# Fitting a helical minibinder to a cupin's strands and loops

A protein surface that mixes oily side chains with charged ones poses an awkward chemical problem. A binder must cover the hydrophobic groups while leaving nearby charges with either water or a partner. The target here, a bacterial Cupin 2 conserved barrel domain protein, presented such a mixture to a 73-residue helical minibinder.

Target sequence: MEVKVIKTFKEAKQIWLGLEQEGHRRKVFRAVDEEQIGAKNMVAGVTIFEPGERCAAHSHPGSEEIDFVISGGCLAIDVTNNKQIRMEKNDFMWIPDGVEHIHYNDTEEPLVLLWCYAPPGQLPTK

Starting binder: RRLGRTLTAEEARELFREYYERYRPYGREYFINLLMVRLARLAGDDPDFSDPNSPAYRALYAQLQALAEEAFQ

Predicted starting complex, target first:
């Protein structure tokens, strides 16, 4: 196996999530996974949330996740523990195994969010 | 039948300039993709403009790339 570079916006698998639920639409660029590049222990990508958009509350059972704000910002909601934490550009968030969370772009700018979780699992559909 | 509002050429050019100025430090494809997402929202999530396999999406993306290439020269 060899080092691989994915040109995120040209080569990542593009997936729209949340189109069936108002206010939940977001575009996912899935760059790192087994299908695309043979990664066995993690999934990573970038997601764009327009102003006012959010994901449904979700968790990745069996996996830890990190997130990083590339541009924009959001309200990170720890649903399991009933906490809300502001994320800004260049902030990381660590999500322990089994913790339900939401990213809510309550700002006037697009949010561009890097995410990675390990071990691999399914993307939230809502 | 759908949201029938279309951007004028002037409105589309102004939006392109706003995104170019704000996001060009992040790279060409970064601001183009942010702009494509915004345009899909303005079109009411019409699959023609949200599905990357759609001919209309590909044509618009190619037009934005050509404009960006011209602007970066």
């Amino acid at each position: 196996m060899e080092v691989k570079v994915i040109k995120t916006f040209k080569e990542a698998k593009q997936i729209w999530l949340g189109l069936e639920q108002e206010g939940h639409r977001r575009k996912v660029f899935r760059a790192v996974d087994e299908e695309q590049i043979g990664a066995k222990n993690m999934v990573a990508g970038v997601t764009i949330f327009e102003p006012g958009e959010r994901c449904a509350a979700h968790s990745h059972p069996g996996s830890e996740e990190i997130d990083f704000v590339i541009s924009g910002g959001c309200l990170a909601i720890d649903v399991t523990n009933n906490k809300q934490i502001r994320m800004e550009k260049n902030d990381f968030m660590w999500i322990p195994d089994g913790v339900e969370h939401i990213h809510y772009n309550d700002t006037e700018e697009p949010l561009v969010l890097l995410w990675c979780y390990a071990p691999p699992g399914q993307l939230p559909t809502k | 039948r759908r949201l029938g509002r279309t951007l004028t050429a002037e409105e589309a050019r102004e939006l392109f300039r706003e995104y170019y100025e704000r996001y060009r430090p992040y790279g060409r494809e970064y601001f183009i993709n942010l702009l494509m997402v915004r345009l899909a929202r303005l079109a009411g999530d019409d699959p023609d403009f949200s599905d990357p396999n759609s001919p209309a999406y590909r044509a618009l993306y190619a037009q934005l790339q050509a404009l960006a290439e011209e602007a970066f020269q």

All structures and effects described here came from computational prediction, and none was measured. A script chose the swaps, applying each pair to the running best.

## The second helix and the loop beyond it

With p.Val37Tyr and p.Asp45Trp in place, predicted binding was weaker than for the starting design. Binder Val37 had nestled among target Trp16, Lys27, Ile48 and Glu50. Tyrosine gave up Lys27 and hydrogen-bonded to the backbone of target Arg25 and Arg26. Tryptophan at 45 lay against target Trp16 and Arg25 but could not keep the aspartate's salt bridge to that arginine. The new contacts apparently did not repay the losses.

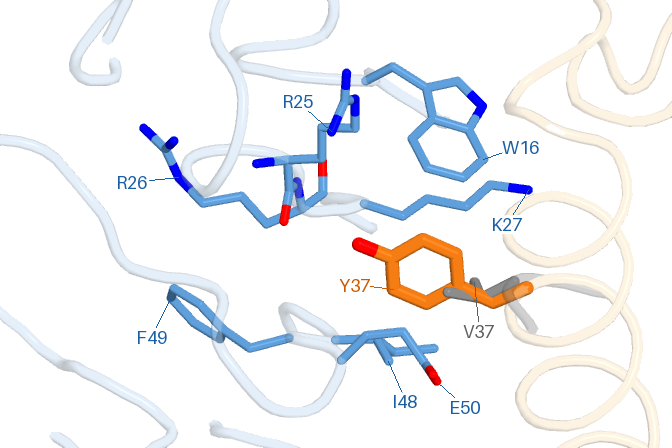
The p.Val37Tyr swap near target Trp16, Lys27, Ile48 and Glu50, with the old side chain gray, the new one orange and target residues blue. These views use one predicted model apiece and draw its polar contacts as dashes; the text counts only contacts that most of the models share.

Between the start and a design with p.Leu34Phe and p.Ala40Trp, the predictions favored the start by far. Binder Leu34 had fitted against target Ile48, Pro110 and Val112, while Ala40 grazed target Trp16 and Arg25. The variant could not be docked reliably, perhaps because one or both rings overcrowded the interface.

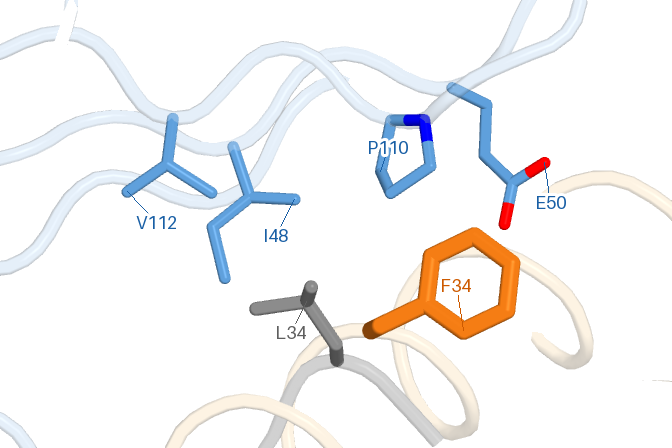
The p.Leu34Phe swap beside target Ile48, Pro110 and Val112.

The pairing of p.Asn33Gln and p.Ala40His had a favorable effect on predicted binding. Glutamine, one carbon longer than asparagine, kept the contacts with target Phe9 and Phe29 and added hydrogen bonds to the target's Phe9 backbone and Lys27. Binder His40 settled against target Trp16. Either swap could explain the gain, and both entered the running best.

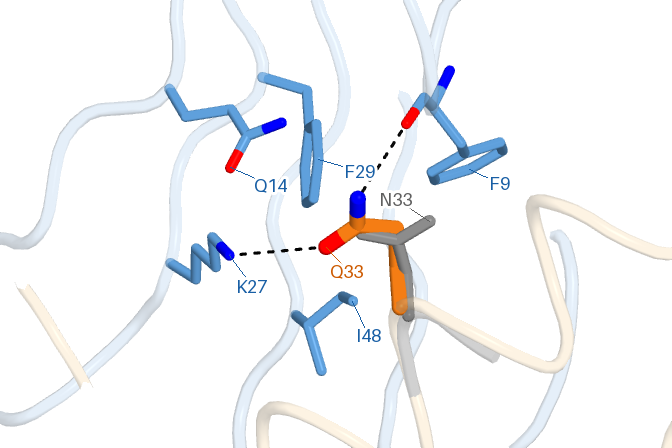
The p.Asn33Gln swap among target Phe9, Lys27 and Phe29.

Adding p.Arg38Lys and p.Asp45Phe seemed not to matter for modelled binding. Lysine preserved the arginine's salt bridge to target Glu50. Phenylalanine traded the bridge to target Arg25 for packing against that residue, Trp16 and Leu19, which may have offset the loss. The running best stayed unchanged.

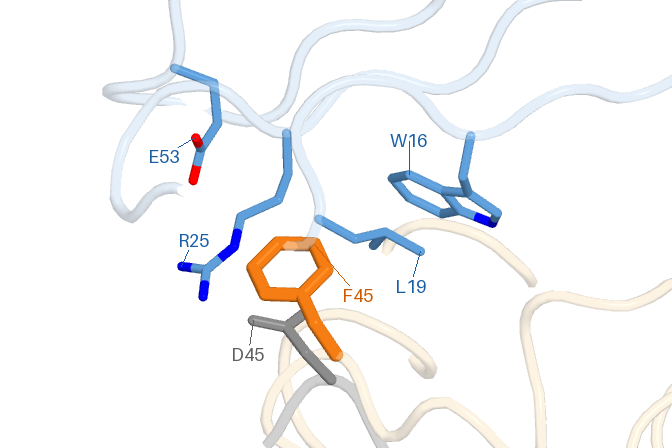
The p.Asp45Phe swap near target Trp16, Leu19 and Arg25.

## Around the target's Phe9

With p.Glu29Ala and p.Tyr57Phe, computed binding fell below the running best. Binder Glu29 had touched target Phe9 and Lys10, whereas alanine reached only Phe9. Removing the hydroxyl of binder Tyr57 erased its hydrogen bonds to target Gln14 and Lys27, a plausible part of the cost.

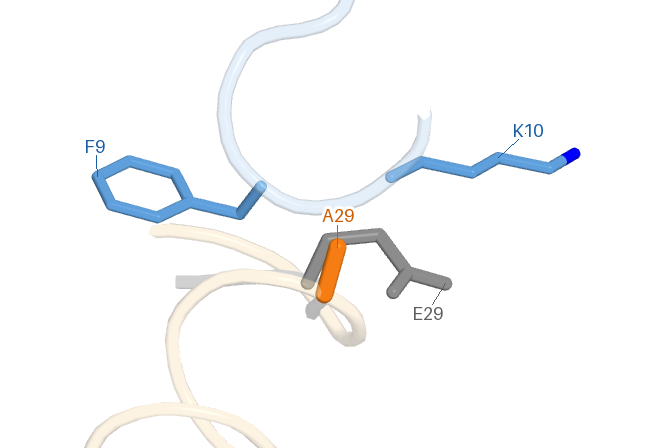
The p.Glu29Ala swap beside target Phe9 and Lys10.

Compared with the running best, a design with p.Leu3Pro and p.Glu29Asp was the better predicted binder. Aspartate kept the glutamate's contacts with target Phe9 and Lys10, and binder position 3 had no lasting contact before or after. Binder Arg28 even came close to the like-charged target Lys10. The contacts did not explain the gain, but both swaps were carried forward.

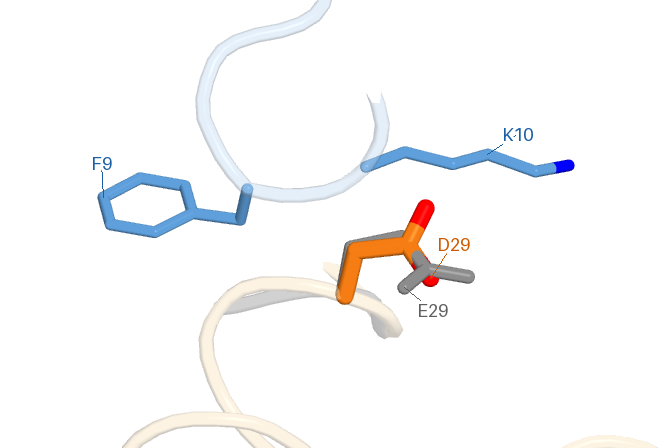
The p.Glu29Asp swap next to target Phe9 and Lys10.

The computed effect of p.Asp29Gly with p.Tyr30Leu was roughly neutral. Glycine left target Lys10 and only brushed Phe9. Leucine held target Phe9 and Val112 but lost the tyrosine's contact with Ile70 and hydrogen bond to Ser71. Binder Leu34 regained a contact with target Pro110, and binder Arg28 no longer crowded Lys10, possibly compensating. Neither swap was kept.

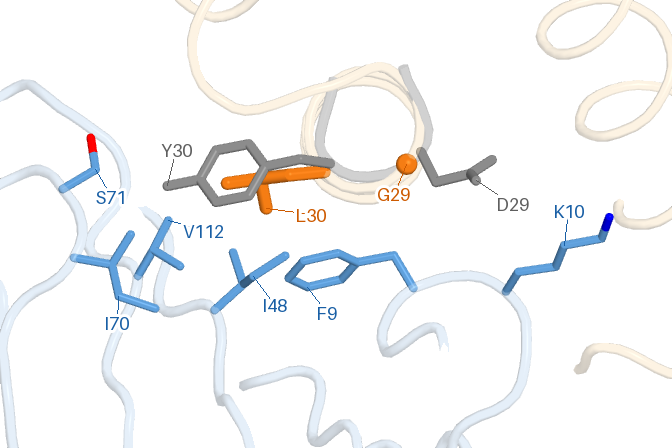
The p.Asp29Gly and p.Tyr30Leu swaps near target Phe9, Lys10, Ile70 and Val112.

Introducing p.Arg22Met and p.Asp29Pro seemed to hurt predicted binding badly, and no trustworthy complex emerged. Binder Arg22 had only skimmed target Glu109, while Asp29 had rested on target Phe9 and Lys10. Proline lacks a backbone amide hydrogen and may have disturbed the second helix, though the methionine could have contributed.

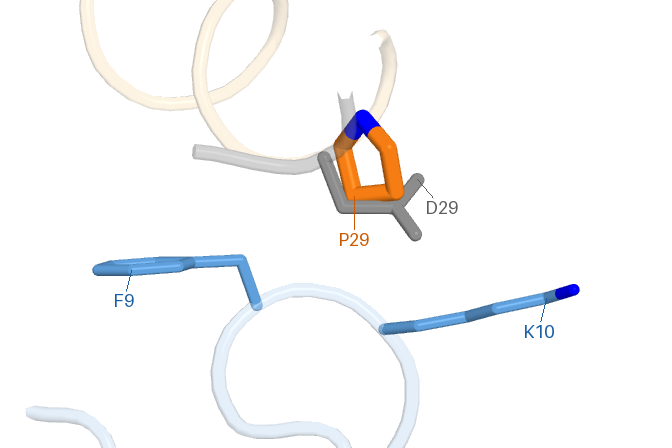
The p.Asp29Pro swap by target Phe9 and Lys10.

With p.Ala9Pro and p.Tyr30Phe, predicted binding was stronger, and this design became the running best. Phenylalanine lost the hydrogen bond to target Ser71 but still covered target Phe9, Ile70 and Val112, and binder Leu34 picked up target Pro110. A plain aromatic ring may suit this oily patch. Binder position 9 made no persistent contact, although an indirect benefit from proline remained possible.

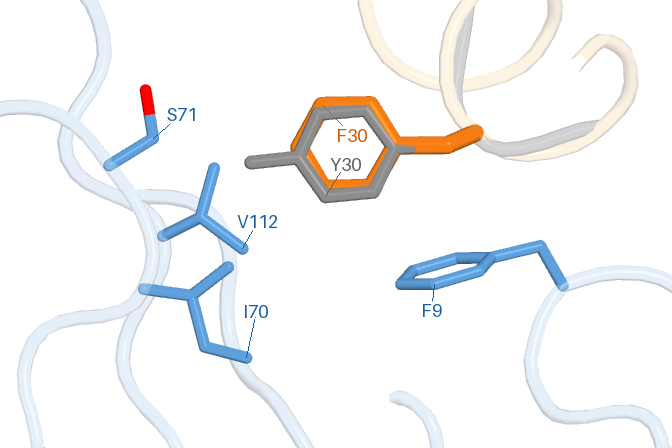
The p.Tyr30Phe swap among target Phe9, Ile70, Ser71 and Val112.

Against a design with p.Phe30Asn and p.Arg38Pro, the running best was by far the better predicted binder. The variant had no dependable placement. Asparagine put a small polar group where the ring had covered target Phe9, Ile70 and Val112. Proline removed the charge that paired with target Glu50 and probably strained the helix.

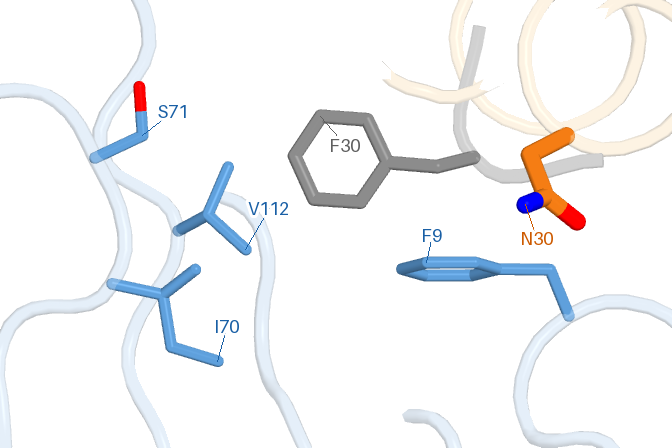
The p.Phe30Asn swap near target Phe9, Ile70 and Val112.

## The first helix and the rim

The effect of p.Glu18Arg with p.Arg58Gln was strongly unfavorable for predicted binding. Neither binder position held a contact before or after. Elsewhere, binder Arg22 paired with target Glu109, but binder Leu34 lost target Val112, and binder Arg41 left target Glu53 and approached the positive target Arg25. An indirect shift was possible, though the contacts left its cause unclear.

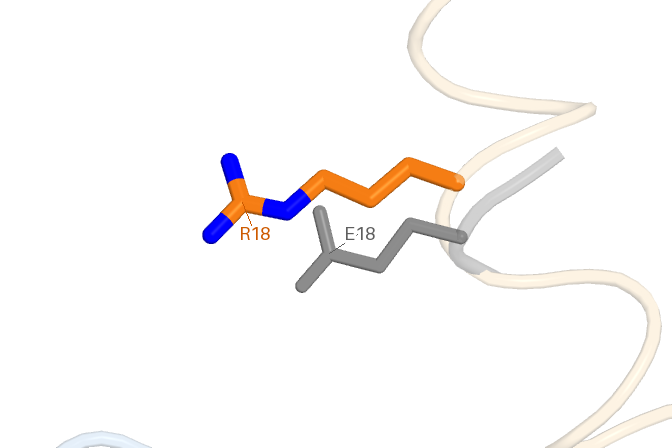
The p.Glu18Arg swap, with no target residue close enough to draw.

Combining p.Arg2Ala and p.Tyr23Phe appeared to hurt modelled binding. Alanine gave up the salt bridge from binder Arg2 to target Glu22, and binder Arg41 lost its bridge to target Glu53. Phenylalanine pressed on target Pro110, which the tyrosine had barely reached, and binder Arg22 paired with target Glu109. The lost bridges may have outweighed these gains.

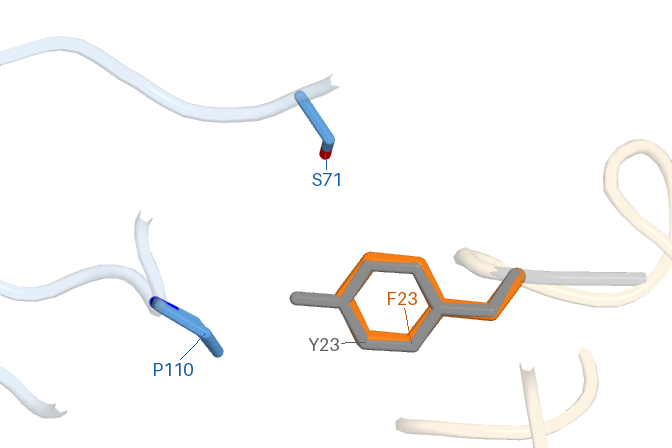
The p.Tyr23Phe swap near target Ser71 and Pro110.

With p.Tyr19Trp and p.Phe30Ile, expected binding was weaker than for the running best. Tryptophan lost the tyrosine's faint contact with target Pro110. Isoleucine kept target Phe9 and Val112 but missed Ile70, and binder Tyr26 let go of target Ile70 and Lys89. Since the leucine design had missed Ile70 without a net penalty, that gap was probably not the whole explanation.

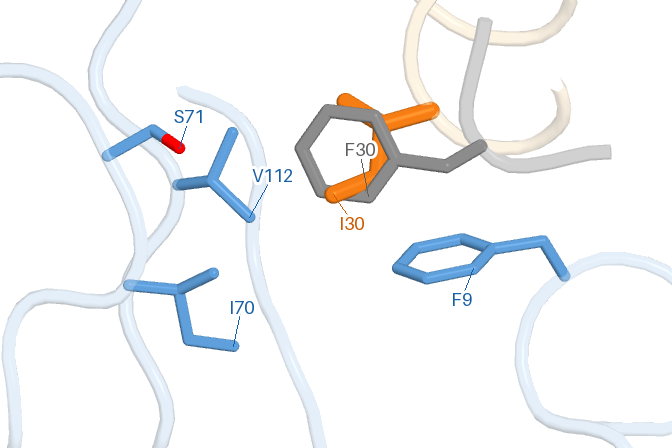
The p.Phe30Ile swap beside target Phe9, Ile70 and Val112.

## Across the central strands

Between the running best and a design with p.Gln33Leu and p.Asp45Glu, the predictions heavily favored the running best. The variant's position on the target was uncertain. Leucine could not supply the glutamine's hydrogen bonds to the target's Phe9 backbone and Lys27, while glutamate retained the charge that had paired with target Arg25. That made the leucine the likelier cause, though it was not tried alone.

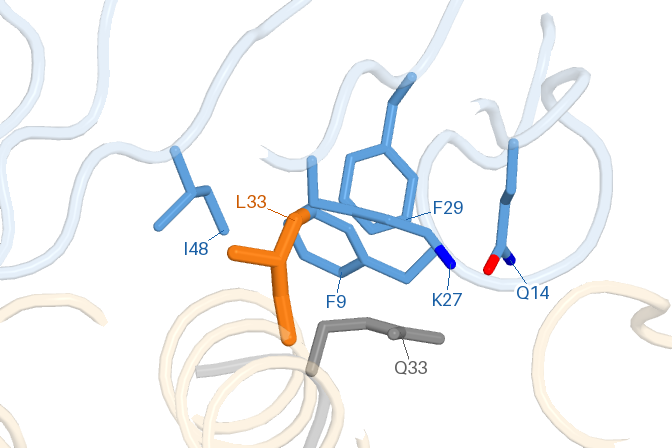
The p.Gln33Leu swap among target Phe9, Lys27 and Phe29.

Together, p.Val37Ile and p.Ser50Ala were unfavorable for computed binding. Isoleucine touched the same target residues as valine (Trp16, Lys27, Ile48 and Glu50), and alanine stayed on target Trp16 as serine had. However, binder Leu34 lost target Val112 and binder Arg41 slipped off target Glu53. Perhaps the extra carbon at 37 nudged the helix.

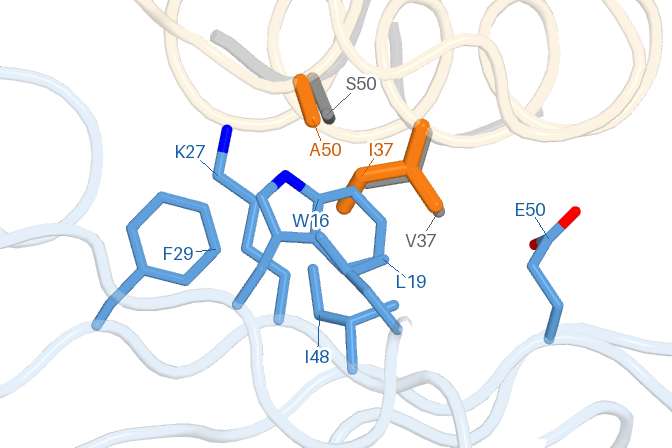
The p.Val37Ile and p.Ser50Ala swaps near target Trp16, Lys27, Ile48 and Glu50.

The p.Phe30Met and p.Arg38Tyr swaps seemed to damage predicted binding severely. Methionine touched target Phe9 and Val112 without reaching Ile70. Tyrosine hardly met target Glu50, ending the arginine's salt bridge, although binder Arg41 formed one there instead. Binder Gln33 also lost its hydrogen bond to target Lys27, and binder Leu34 left target Val112, suggesting a looser fit along the helix.

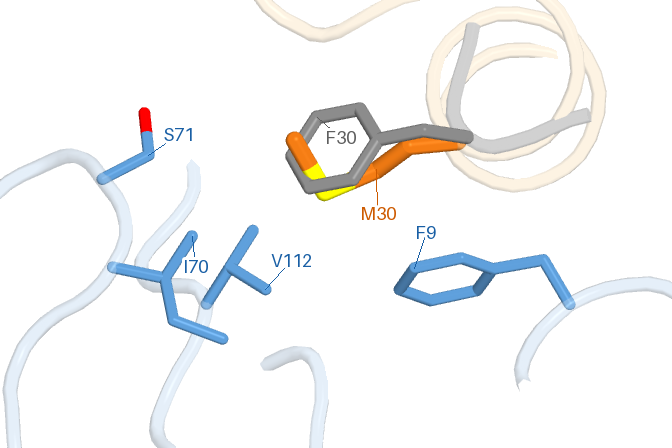
The p.Phe30Met swap near target Phe9, Ile70 and Val112.

With p.Gln33Val and p.Val37Phe, predicted binding was far weaker, and no convincing arrangement was found. Valine at 33 could not replace the glutamine's side-chain hydrogen bonds. Phenylalanine brought a ring into the space between target Trp16, Lys27, Ile48 and Glu50, where designs with larger residues had already fared worse.

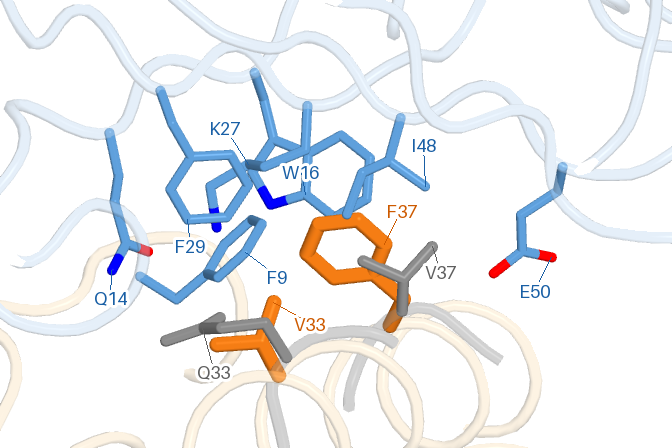
The p.Gln33Val and p.Val37Phe swaps among target Phe9, Trp16, Lys27 and Ile48.

Set against a design with p.Asp29Thr and p.Leu34Ile, the running best was much the stronger predicted binder. Threonine kept the contacts with target Phe9 and Lys10, while isoleucine held target Ile48 and Pro110 but lost Val112. Both new residues branch close to the backbone, which helices tend to disfavor, so shape and helix stability may each have mattered.

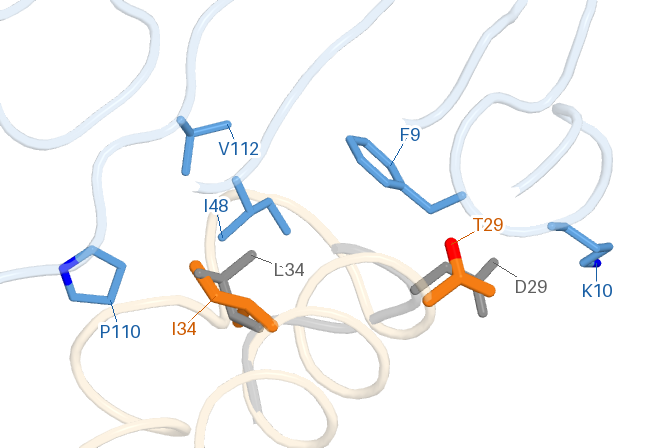
The p.Asp29Thr and p.Leu34Ile swaps near target Phe9, Lys10, Ile48, Pro110 and Val112.

## What this surface asks of a binder

The best design overall carried p.Leu3Pro, p.Ala9Pro, p.Glu29Asp, p.Tyr30Phe, p.Asn33Gln and p.Ala40His. It was predicted to bind far better than the start, with a confidently modelled interface.

Final binder: RRPGRTLTPEEARELFREYYERYRPYGRDFFIQLLMVRLHRLAGDDPDFSDPNSPAYRALYAQLQALAEEAFQ

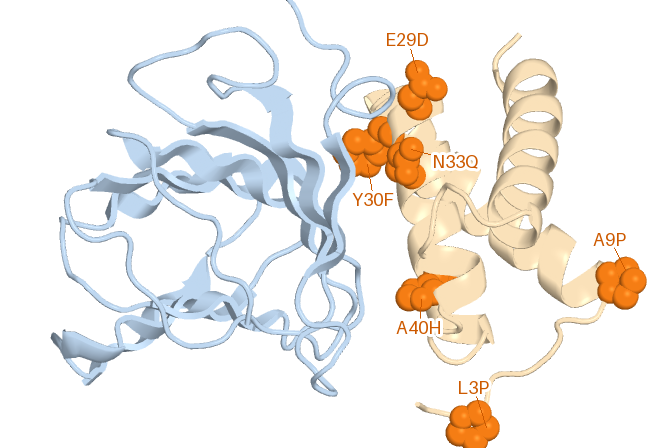
The whole final complex, with the target pale blue, the binder pale orange and side chains that differ from the start as orange spheres.

Because swaps came in pairs, preferences at single positions remain inferences. The predictions favor a closely fitted hydrophobic stripe on the binder's second helix: Phe30 over target Phe9, Ile70 and Val112, Leu34 against target Ile48, Pro110 and Val112, and a compact Val37 beside target Trp16. Binder His40 adds to the cover on Trp16, and binder Tyr26 holds target Ile70, Ser71 and Lys89.

Around that stripe, they favor polar partners. Binder Gln33 and Tyr57 hydrogen-bond to target Lys27, with Gln33 also reaching the target's Phe9 backbone. Positive residues at binder positions 2, 38 and 41 meet target Glu22, Glu50 and Glu53. Binder Asp29 and Asp45 sit by target Lys10 and Arg25, although glycine and phenylalanine, respectively, appeared there in designs with no net penalty.

The predictions argue against prolines in the second helix, anything larger than valine at 37, nonpolar residues at 33, reshaping Leu34 and removing the positive charge at 38. On this surface, they favor modest side chains that fit over added bulk.